# Side-chain preferences at a nanobody interface with 1,4-alpha-glucan branching enzyme

The target is a 1,4-alpha-glucan branching enzyme from Acidobacteriota, possibly a single domain of it. Its site combines several strands, their neighbouring loops and a short, partly acidic helix.

Target sequence: MAQSEGLTHTTTDHDEIRHWAEQRGARPARVKSASHRQGHAGMIGLQFPGFPVDELLQPISWDEFFAEFEKNKLALTYQETTVGGLKSNFNKLVTRKGM

Starting nanobody (VHH): QVQLQQSGGGLVQAGGSLRLSCAASGRTSSIFIMGWFRQAPGKEREFVGGIVWINGLTTYADSVRGRFTISRDDAKATVYLQMNSLKPEDTAVYYCATSDSFTGGLNEEQFDIWGQGTQVTVSS

Co-folded model of the target and the binder:
Amino acid sequence: MAQSEGLTHTTTDHDEIRHWAEQRGARPARVKSASHRQGHAGMIGLQFPGFPVDELLQPISWDEFFAEFEKNKLALTYQETTVGGLKSNFNKLVTRKGM
Amino acid sequence: QVQLQQSGGGLVQAGGSLRLSCAASGRTSSIFIMGWFRQAPGKEREFVGGIVWINGLTTYADSVRGRFTISRDDAKATVYLQMNSLKPEDTAVYYCATSDSFTGGLNEEQFDIWGQGTQVTVSS
Repeated sequence: MAQSEGLTHTTTDHDEIRHWAEQRGARPARVKSASHRQGHAGMIGLQFPGFPVDELLQPISWDEFFAEFEKNKLALTYQETTVGGLKSNFNKLVTRKGM
Repeated sequence: QVQLQQSGGGLVQAGGSLRLSCAASGRTSSIFIMGWFRQAPGKEREFVGGIVWINGLTTYADSVRGRFTISRDDAKATVYLQMNSLKPEDTAVYYCATSDSFTGGLNEEQFDIWGQGTQVTVSS
């Protein structure tokens, strides 16, 4: 699969992020923890269909996702479409560097 | 920055076993997940399996589940791919790769740093 330079966007808007993710069937999730530490169980992410990620991820609510997103001052960088015109699942959580 | 050095591989009869290694060096504290991918001639690169660095949880593609096992040597910042019950269709170049984040589907686009690749050939 060839990745091309598609237009990327960076946002902190919760509705924009939720809309983008849900258009792709993605659900909010956190990485499962092997430790018993509360409140610091792992990083959050988006769980897309079609990969064997259930062993690594725990589904969470959008409320939980965005609580952690704001706590860690994150933004989402994402791509709408690949150069082939298909919906892109590319995304990366980044910190807010003077946004 | 992280560097990845692969070793292992080679020619093996069907039904045999091989172990691949992927040693990480540099800023290994930035590694969040390490994955194994493979690419057979004329095919797209595909995910084989992965391990989350901090907690050791693993996952595998269905085509290798039960035959391949990923492990980590905590002291050496090295992951291994143990490949058992090998089949001719496992013939491919195998790559390890790392990412400093975990944001979805474990496709190759999520991985930033790649090893050089190791040929595995399984004869019938």

All structures and outcomes here are computational predictions of the interface, not measurements. Numbering is sequential along each chain, without an antibody scheme, and residues belong to the binder unless marked as the target's. Each round applies swaps to the baseline, the best design so far, and they are carried forward only where stated.

## The helix edge and the strands under CDR3

Round 1 combines T59D and G104S. T59 hydrogen-bonds to target E55 and the target P52 backbone, while G104 pairs its backbone with target L46. The pair is predicted to weaken binding. No reliable pose emerges, though an aspartate beside target E55 plausibly suffers charge repulsion.

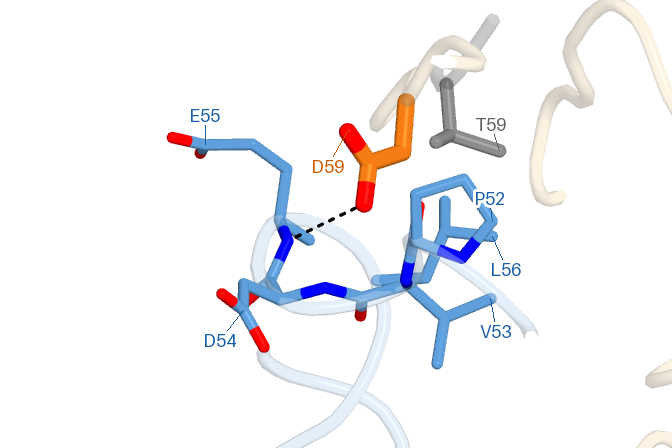
T59D beside target P52 to L56, with the old side chain gray, the new one orange and target residues blue. Here and below, any dashes link polar atoms that lie close in one sampled model; the text follows the consensus of the predictions, so the two can differ.

Round 2 makes N55Q, S101D and T103R. N55 hydrogen-bonds to the target K32 backbone, S101 grazes target K92, and T103 lies along target N91 to L93, hydrogen-bonding to the asparagine. The predicted consequence is weakened binding. The complex is too uncertain to interpret, but longer side chains at 55 and 103 may disturb close hydrogen bonds.

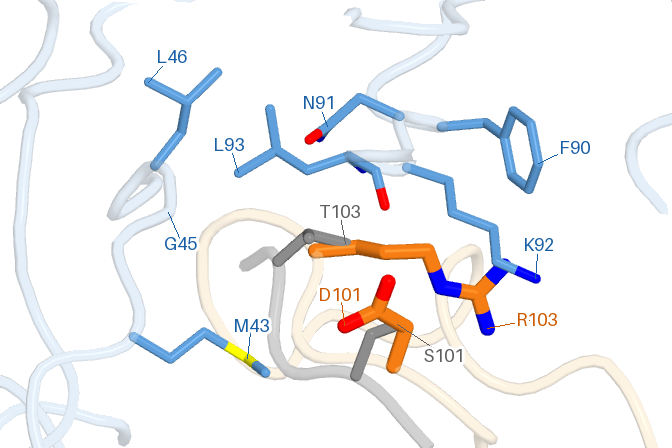
T103R and S101D with target M43, L46 and F90 to L93.

Round 3 pairs I54Y with F102H. I54 has no lasting target contact, whereas F102 rests on target V31, L56 and L57. Modelled binding surpasses that of the baseline, and both swaps are kept. In a shifted pose, Y54 meets target M43, and H102 touches target T95 and pairs backbones with target L93. V52, L57 and L106 take over the phenylalanine's former partners, while T103 loses contacts with target N91. Broader coverage may explain the gain, which neither swap can claim alone.

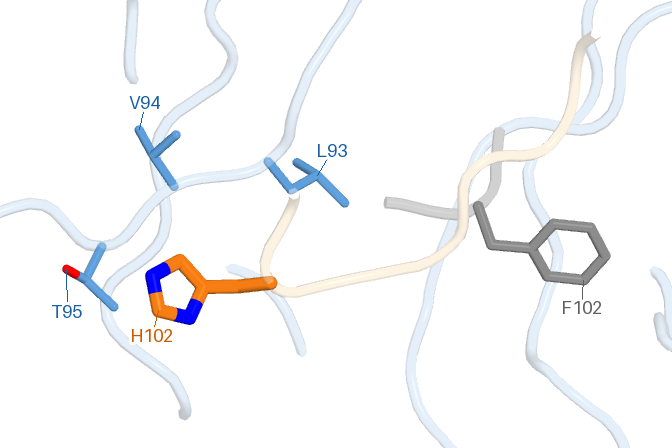
F102H near target L93, V94 and T95, with the old binder laid onto the new pose.

Round 4 introduces T59S and G105N. T59 hydrogen-bonds to target E55 and leans on target L56; G105 has no consistent partner. Bearing these swaps, the binder is expected to bind less strongly. Its placement is uncertain, so contacts offer no explanation.

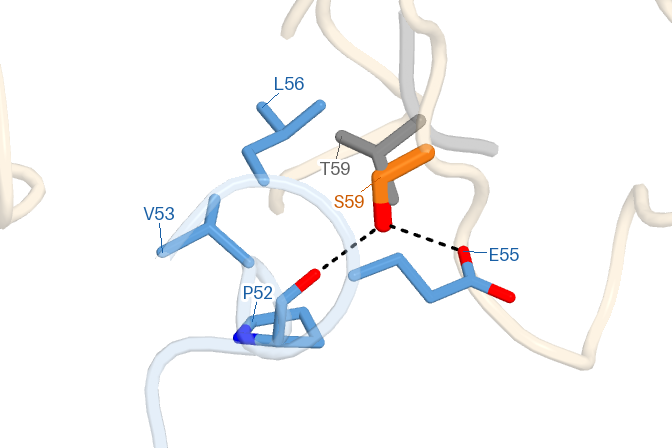
T59S with target P52, V53, E55 and L56.

Round 5 makes G104P and F111I. G104 now only brushes target I44, and F111 sits against target F51. Predicted affinity after these swaps is reduced. There is no dependable pose, but proline may constrain the loop unfavourably, or isoleucine may poorly replace an aromatic contact.

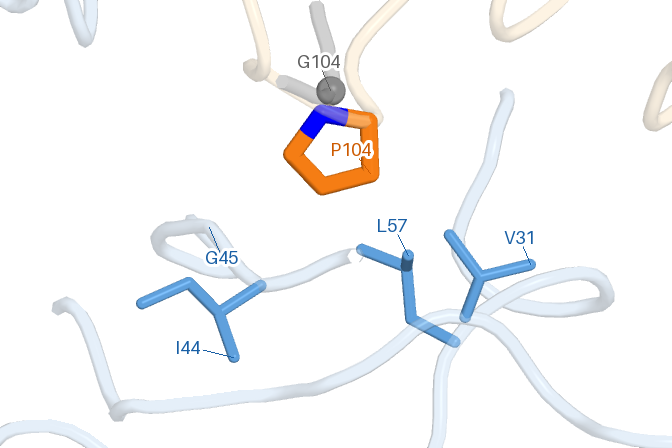
G104P among target V31, I44, G45 and L57.

## CDR3 and the flanking CDR1 and CDR2 contacts

Round 6 combines T59S, G105N and E109W. T59 contacts target E55 and L56, G105 lacks a steady partner, and E109 lies on target N89 and F90, hydrogen-bonding to their backbones and to target S88. The combination is predicted to strengthen binding greatly and becomes the baseline.

The pose moves, and W109 covers target N89 and F90. N105 nestles against target G45 and L93, with hydrogen bonds to target N91 and the backbones of target I44 and L46. S59 keeps the helix contacts and bonds to the target P52 backbone, while D100 loses its salt bridge to target K92. Only E109W separates this variant from that of round 4, so tryptophan makes the difference in this background, perhaps by settling CDR3 where N105 can form its network.

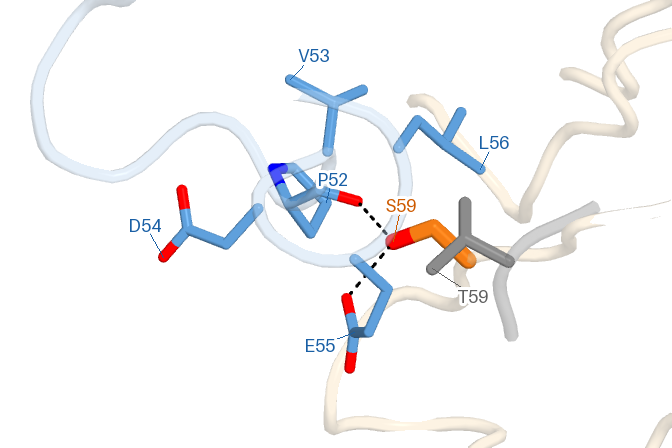
T59S alongside target P52 to L56.

Round 7 pairs F32L with N105G. F32 touches target V31 and M43, and N105 bonds to target I44, L46 and N91. The computed consequence is greatly weakened binding. L32 retains the same partners, but G105 merely skims the strands and G104 loses its backbone bond to target I44. Removal of the asparagine is the likelier cause.

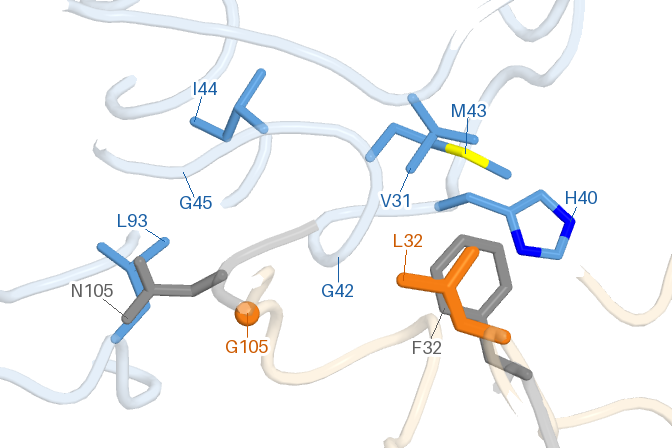
N105G and F32L with target V31, H40, G42 to G45 and L93.

Round 8 makes T58F, S59F and G104W. T58 grazes the target helix, S59 hydrogen-bonds to target P52 and E55, and G104 pairs with the target I44 backbone. Predicted binding trails the baseline by a wide margin. F58 finds no stable partner, F59 touches only target L56, and W104 lies on target M43, I44 and L74. The pose shifts, suggesting that the added bulk displaces the loops from their hydrogen bonds.

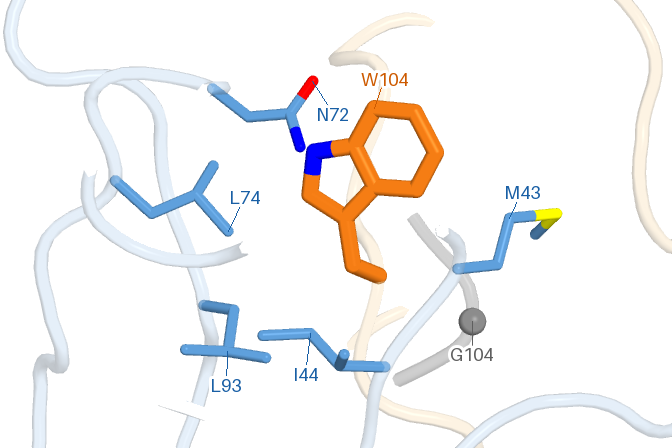
G104W near target M43, I44 and L74, with the old binder laid onto the new pose.

Round 9 introduces Y54F and N107T. Y54 rests on target V31 and H40 and bonds to the target K32 backbone; N107 bonds to the target N91 backbone. With these swaps, the binder is predicted to bind much less strongly. F54 only brushes target V31 and S33, and T107 meets target F48. Each swap removes hydrogen bonding, so either could be responsible.

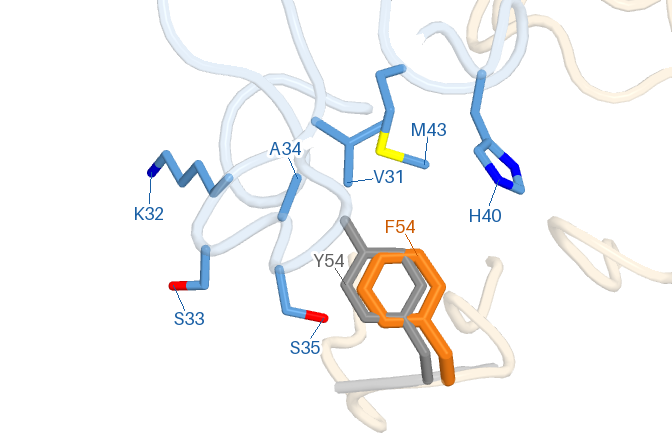
Y54F beside target V31 to S35, H40 and M43.

Round 10 makes Y54I and W109E, replacing the tyrosine against target V31, K32 and H40 and the tryptophan on target N89 and F90. Computed affinity is sharply reduced. No trustworthy pose remains, consistent with one or both rings helping to seat the binder.

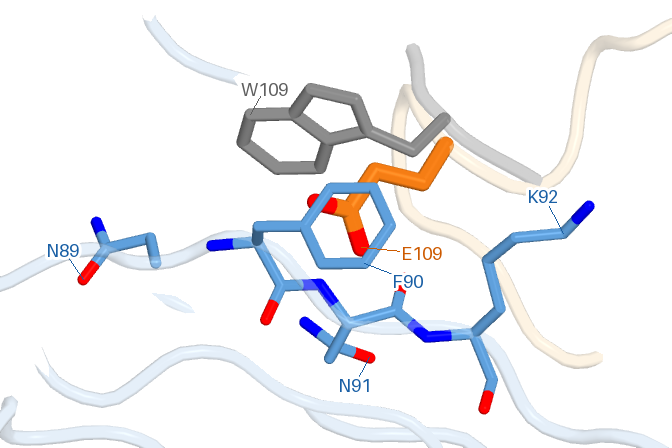
W109E near target N89 to K92, with the variant laid onto the earlier design's pose.

Round 11 combines S59Y and N105L. S59 hydrogen-bonds to target P52 and E55, and N105 to target I44, L46 and N91. The pair is predicted to weaken binding greatly. Y59 still lies against the helix and L105 touches target M43, but neither makes hydrogen bonds, and F47, V52 and N55 also lose contacts. Both sites appear to suit compact polar groups.

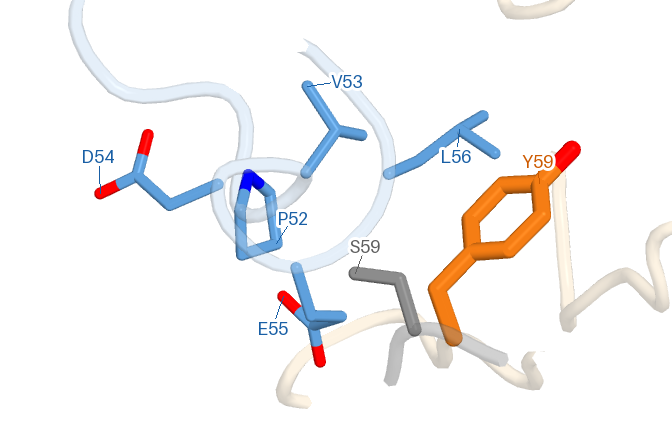
S59Y against target P52 to L56.

## The hydrophobic patches and their rim

Round 12 makes T58A, L106R and Q110R. T58 lightly touches the helix, L106 sits on target V53, L56 and L57, and Q110 leans on target K92 while bonding to the target L93 backbone. The expected consequence is greatly weakened binding. The variant cannot be placed reliably, but a charge in the hydrophobic patch and another beside target K92 are both plausible liabilities.

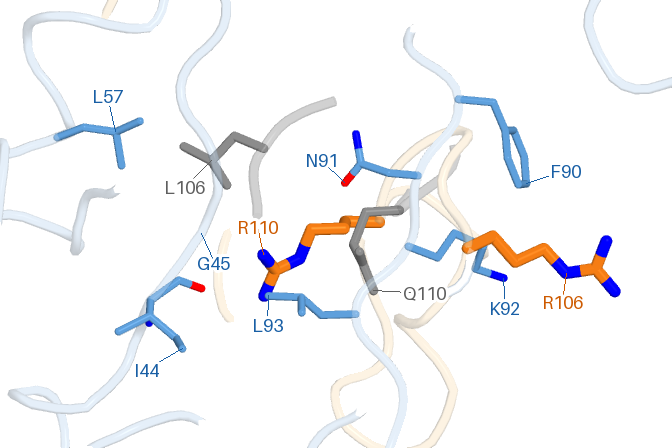
L106R and Q110R with target I44, L57 and F90 to L93, the variant laid onto the earlier design's pose.

Round 13 pairs T103Y with N105Y. Both old residues touch target L93, and N105 also hydrogen-bonds to the target strands. Modelled binding falls far behind that of the baseline. Y103 reaches target L74 and T95, but Y105 scarcely meets target I44, and N107 loses its bond to target N91. As with glycine and leucine at 105, the missing amide network probably contributes.

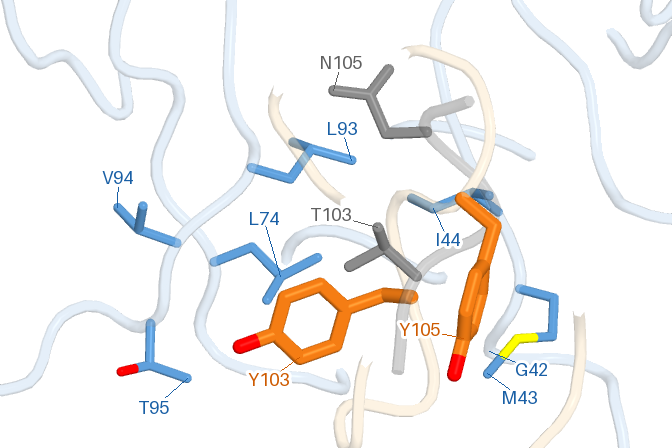
N105Y and T103Y with target G42 to I44, L74 and L93 to T95.

Round 14 introduces F32Y and L106I. F32 contacts target V31 and M43, and L106 covers target V53, L56 and L57. Bearing these swaps, the binder is predicted to bind more strongly, and both are carried forward. Y32 lies on target H40 and M43, while I106 retains target V53 and L57. A better fit of shape is possible, but the contacts do not clearly explain the gain or assign it to either swap.

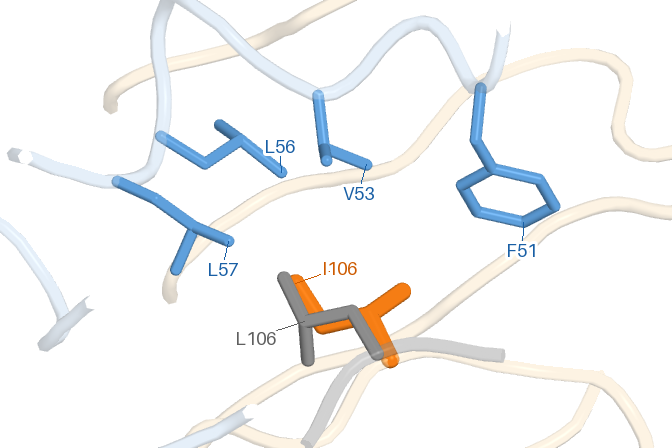
L106I beside target F51, V53, L56 and L57.

Round 15 makes T103V, W109H and Q110M. T103 touches target L93, W109 covers target N89 and F90, and Q110 engages target K92 and L93. Predicted affinity is greatly reduced. In an altered pose, V103 meets target L74, H109 keeps only target F90, and M110 makes just glancing contacts. N105 also loses its bond to target L46, suggesting that the disturbance spreads along CDR3.

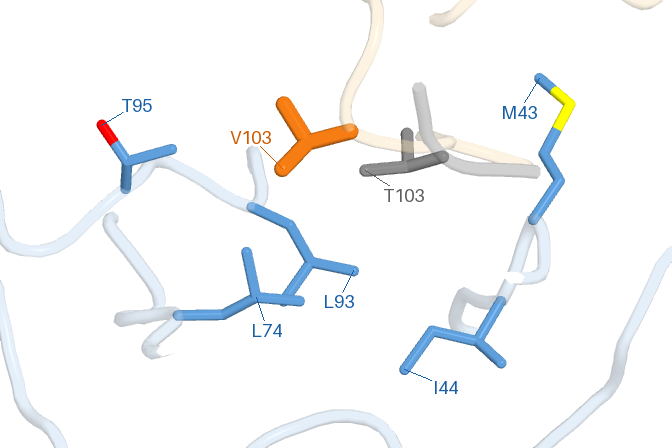
T103V among target M43, I44, L74, L93 and T95.

Round 16 combines T58M and G104A. T58 skims target E55 and L56, and G104 pairs backbones with target I44. The swaps leave predicted binding essentially unchanged, and the baseline stays. M58 remains peripheral. A104 keeps the backbone bond and adds packing against target V31, M43 and I44, which may be offset by N105 losing its own bond to target I44.

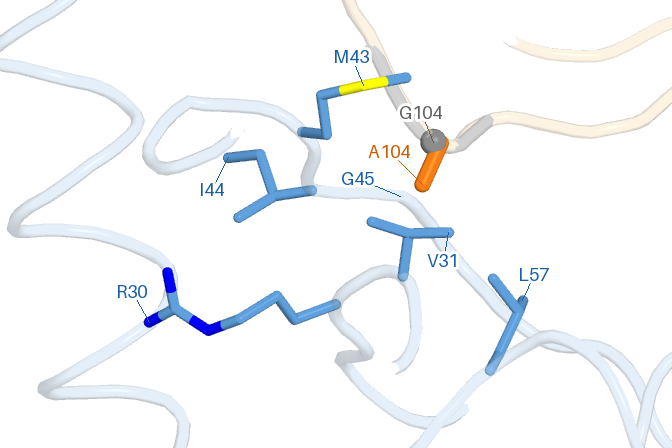
G104A with target R30, V31, M43 to G45 and L57.

Round 17 makes Y54E and W109E. Y54 engages target V31, K32 and H40, and W109 rests on target N89 and F90. The modelled consequence is much weaker binding. E54 only grazes target S33 and H40, E109 keeps just target F90, and N105 loses contacts with target I44 and L93. Flexible, charged side chains probably cannot supply the broad packing surfaces of the rings.

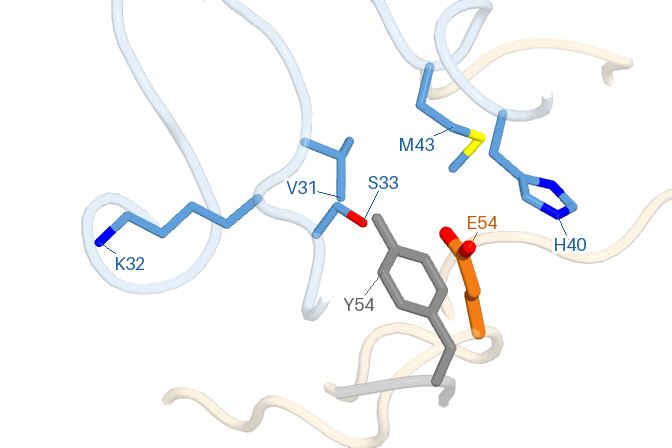
Y54E near target V31 to S33, H40 and M43.

Round 18 pairs L57F with I106Y. Binder L57 leans on target K32, and I106 on target V53 and L57. Predicted binding trails that of the baseline. F57 keeps its partner and Y106 adds target L56, but N105 loses its backbone bond to target I44. A ring at 106 may crowd the loop, although that bond also disappears in round 16 without net cost, so the explanation is incomplete.

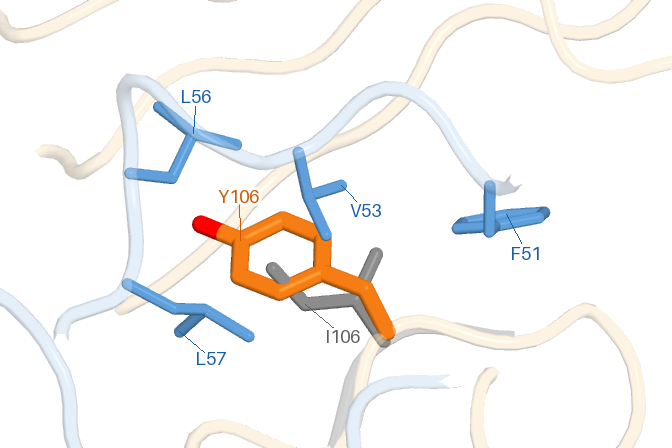
I106Y against target F51, V53, L56 and L57.

## The whole interface

The best design is that of round 14, carrying F32Y, I54Y, T59S, F102H, G105N, L106I and E109W. Its interface is modelled with confidence, and its predicted binding far exceeds that of the starting nanobody.

Final sequence: QVQLQQSGGGLVQAGGSLRLSCAASGRTSSIYIMGWFRQAPGKEREFVGGIVWYNGLTSYADSVRGRFTISRDDAKATVYLQMNSLKPEDTAVYYCATSDSHTGNINEWQFDIWGQGTQVTVSS

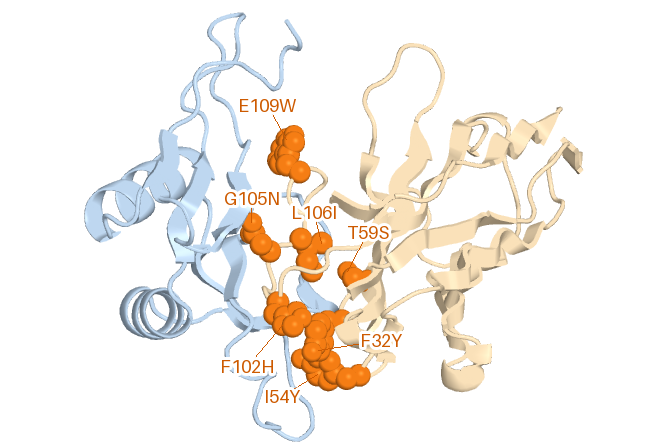
The final complex, with the target pale blue, the binder pale orange and side chains that differ from the start as orange spheres.

The predictions favor a binder that hydrogen-bonds to the target's strands and packs around them. In CDR3, this means a small residue at 104, asparagine at 105 for target I44, L46 and N91, and a branched aliphatic residue at 106 for target V53 and L57. Tryptophan at 109, over target N89 and F90, has the most direct support, since the other preferences are inferred from grouped swaps.

Around this core, the models favor tyrosines at 32 and 54 near target H40, and a small hydroxyl-bearing residue at 59 beside target E55. Q110 contacts target K92 and L93. Framework F47 covers target F51 to V53 and R65 forms a salt bridge with target E55, though neither is varied. The predictions disfavor combinations that put bulky rings at 59 or 104 to 106, proline at 104, an acid at 59 or arginine at 106 and 110, and those that give up Y54, N105 or W109.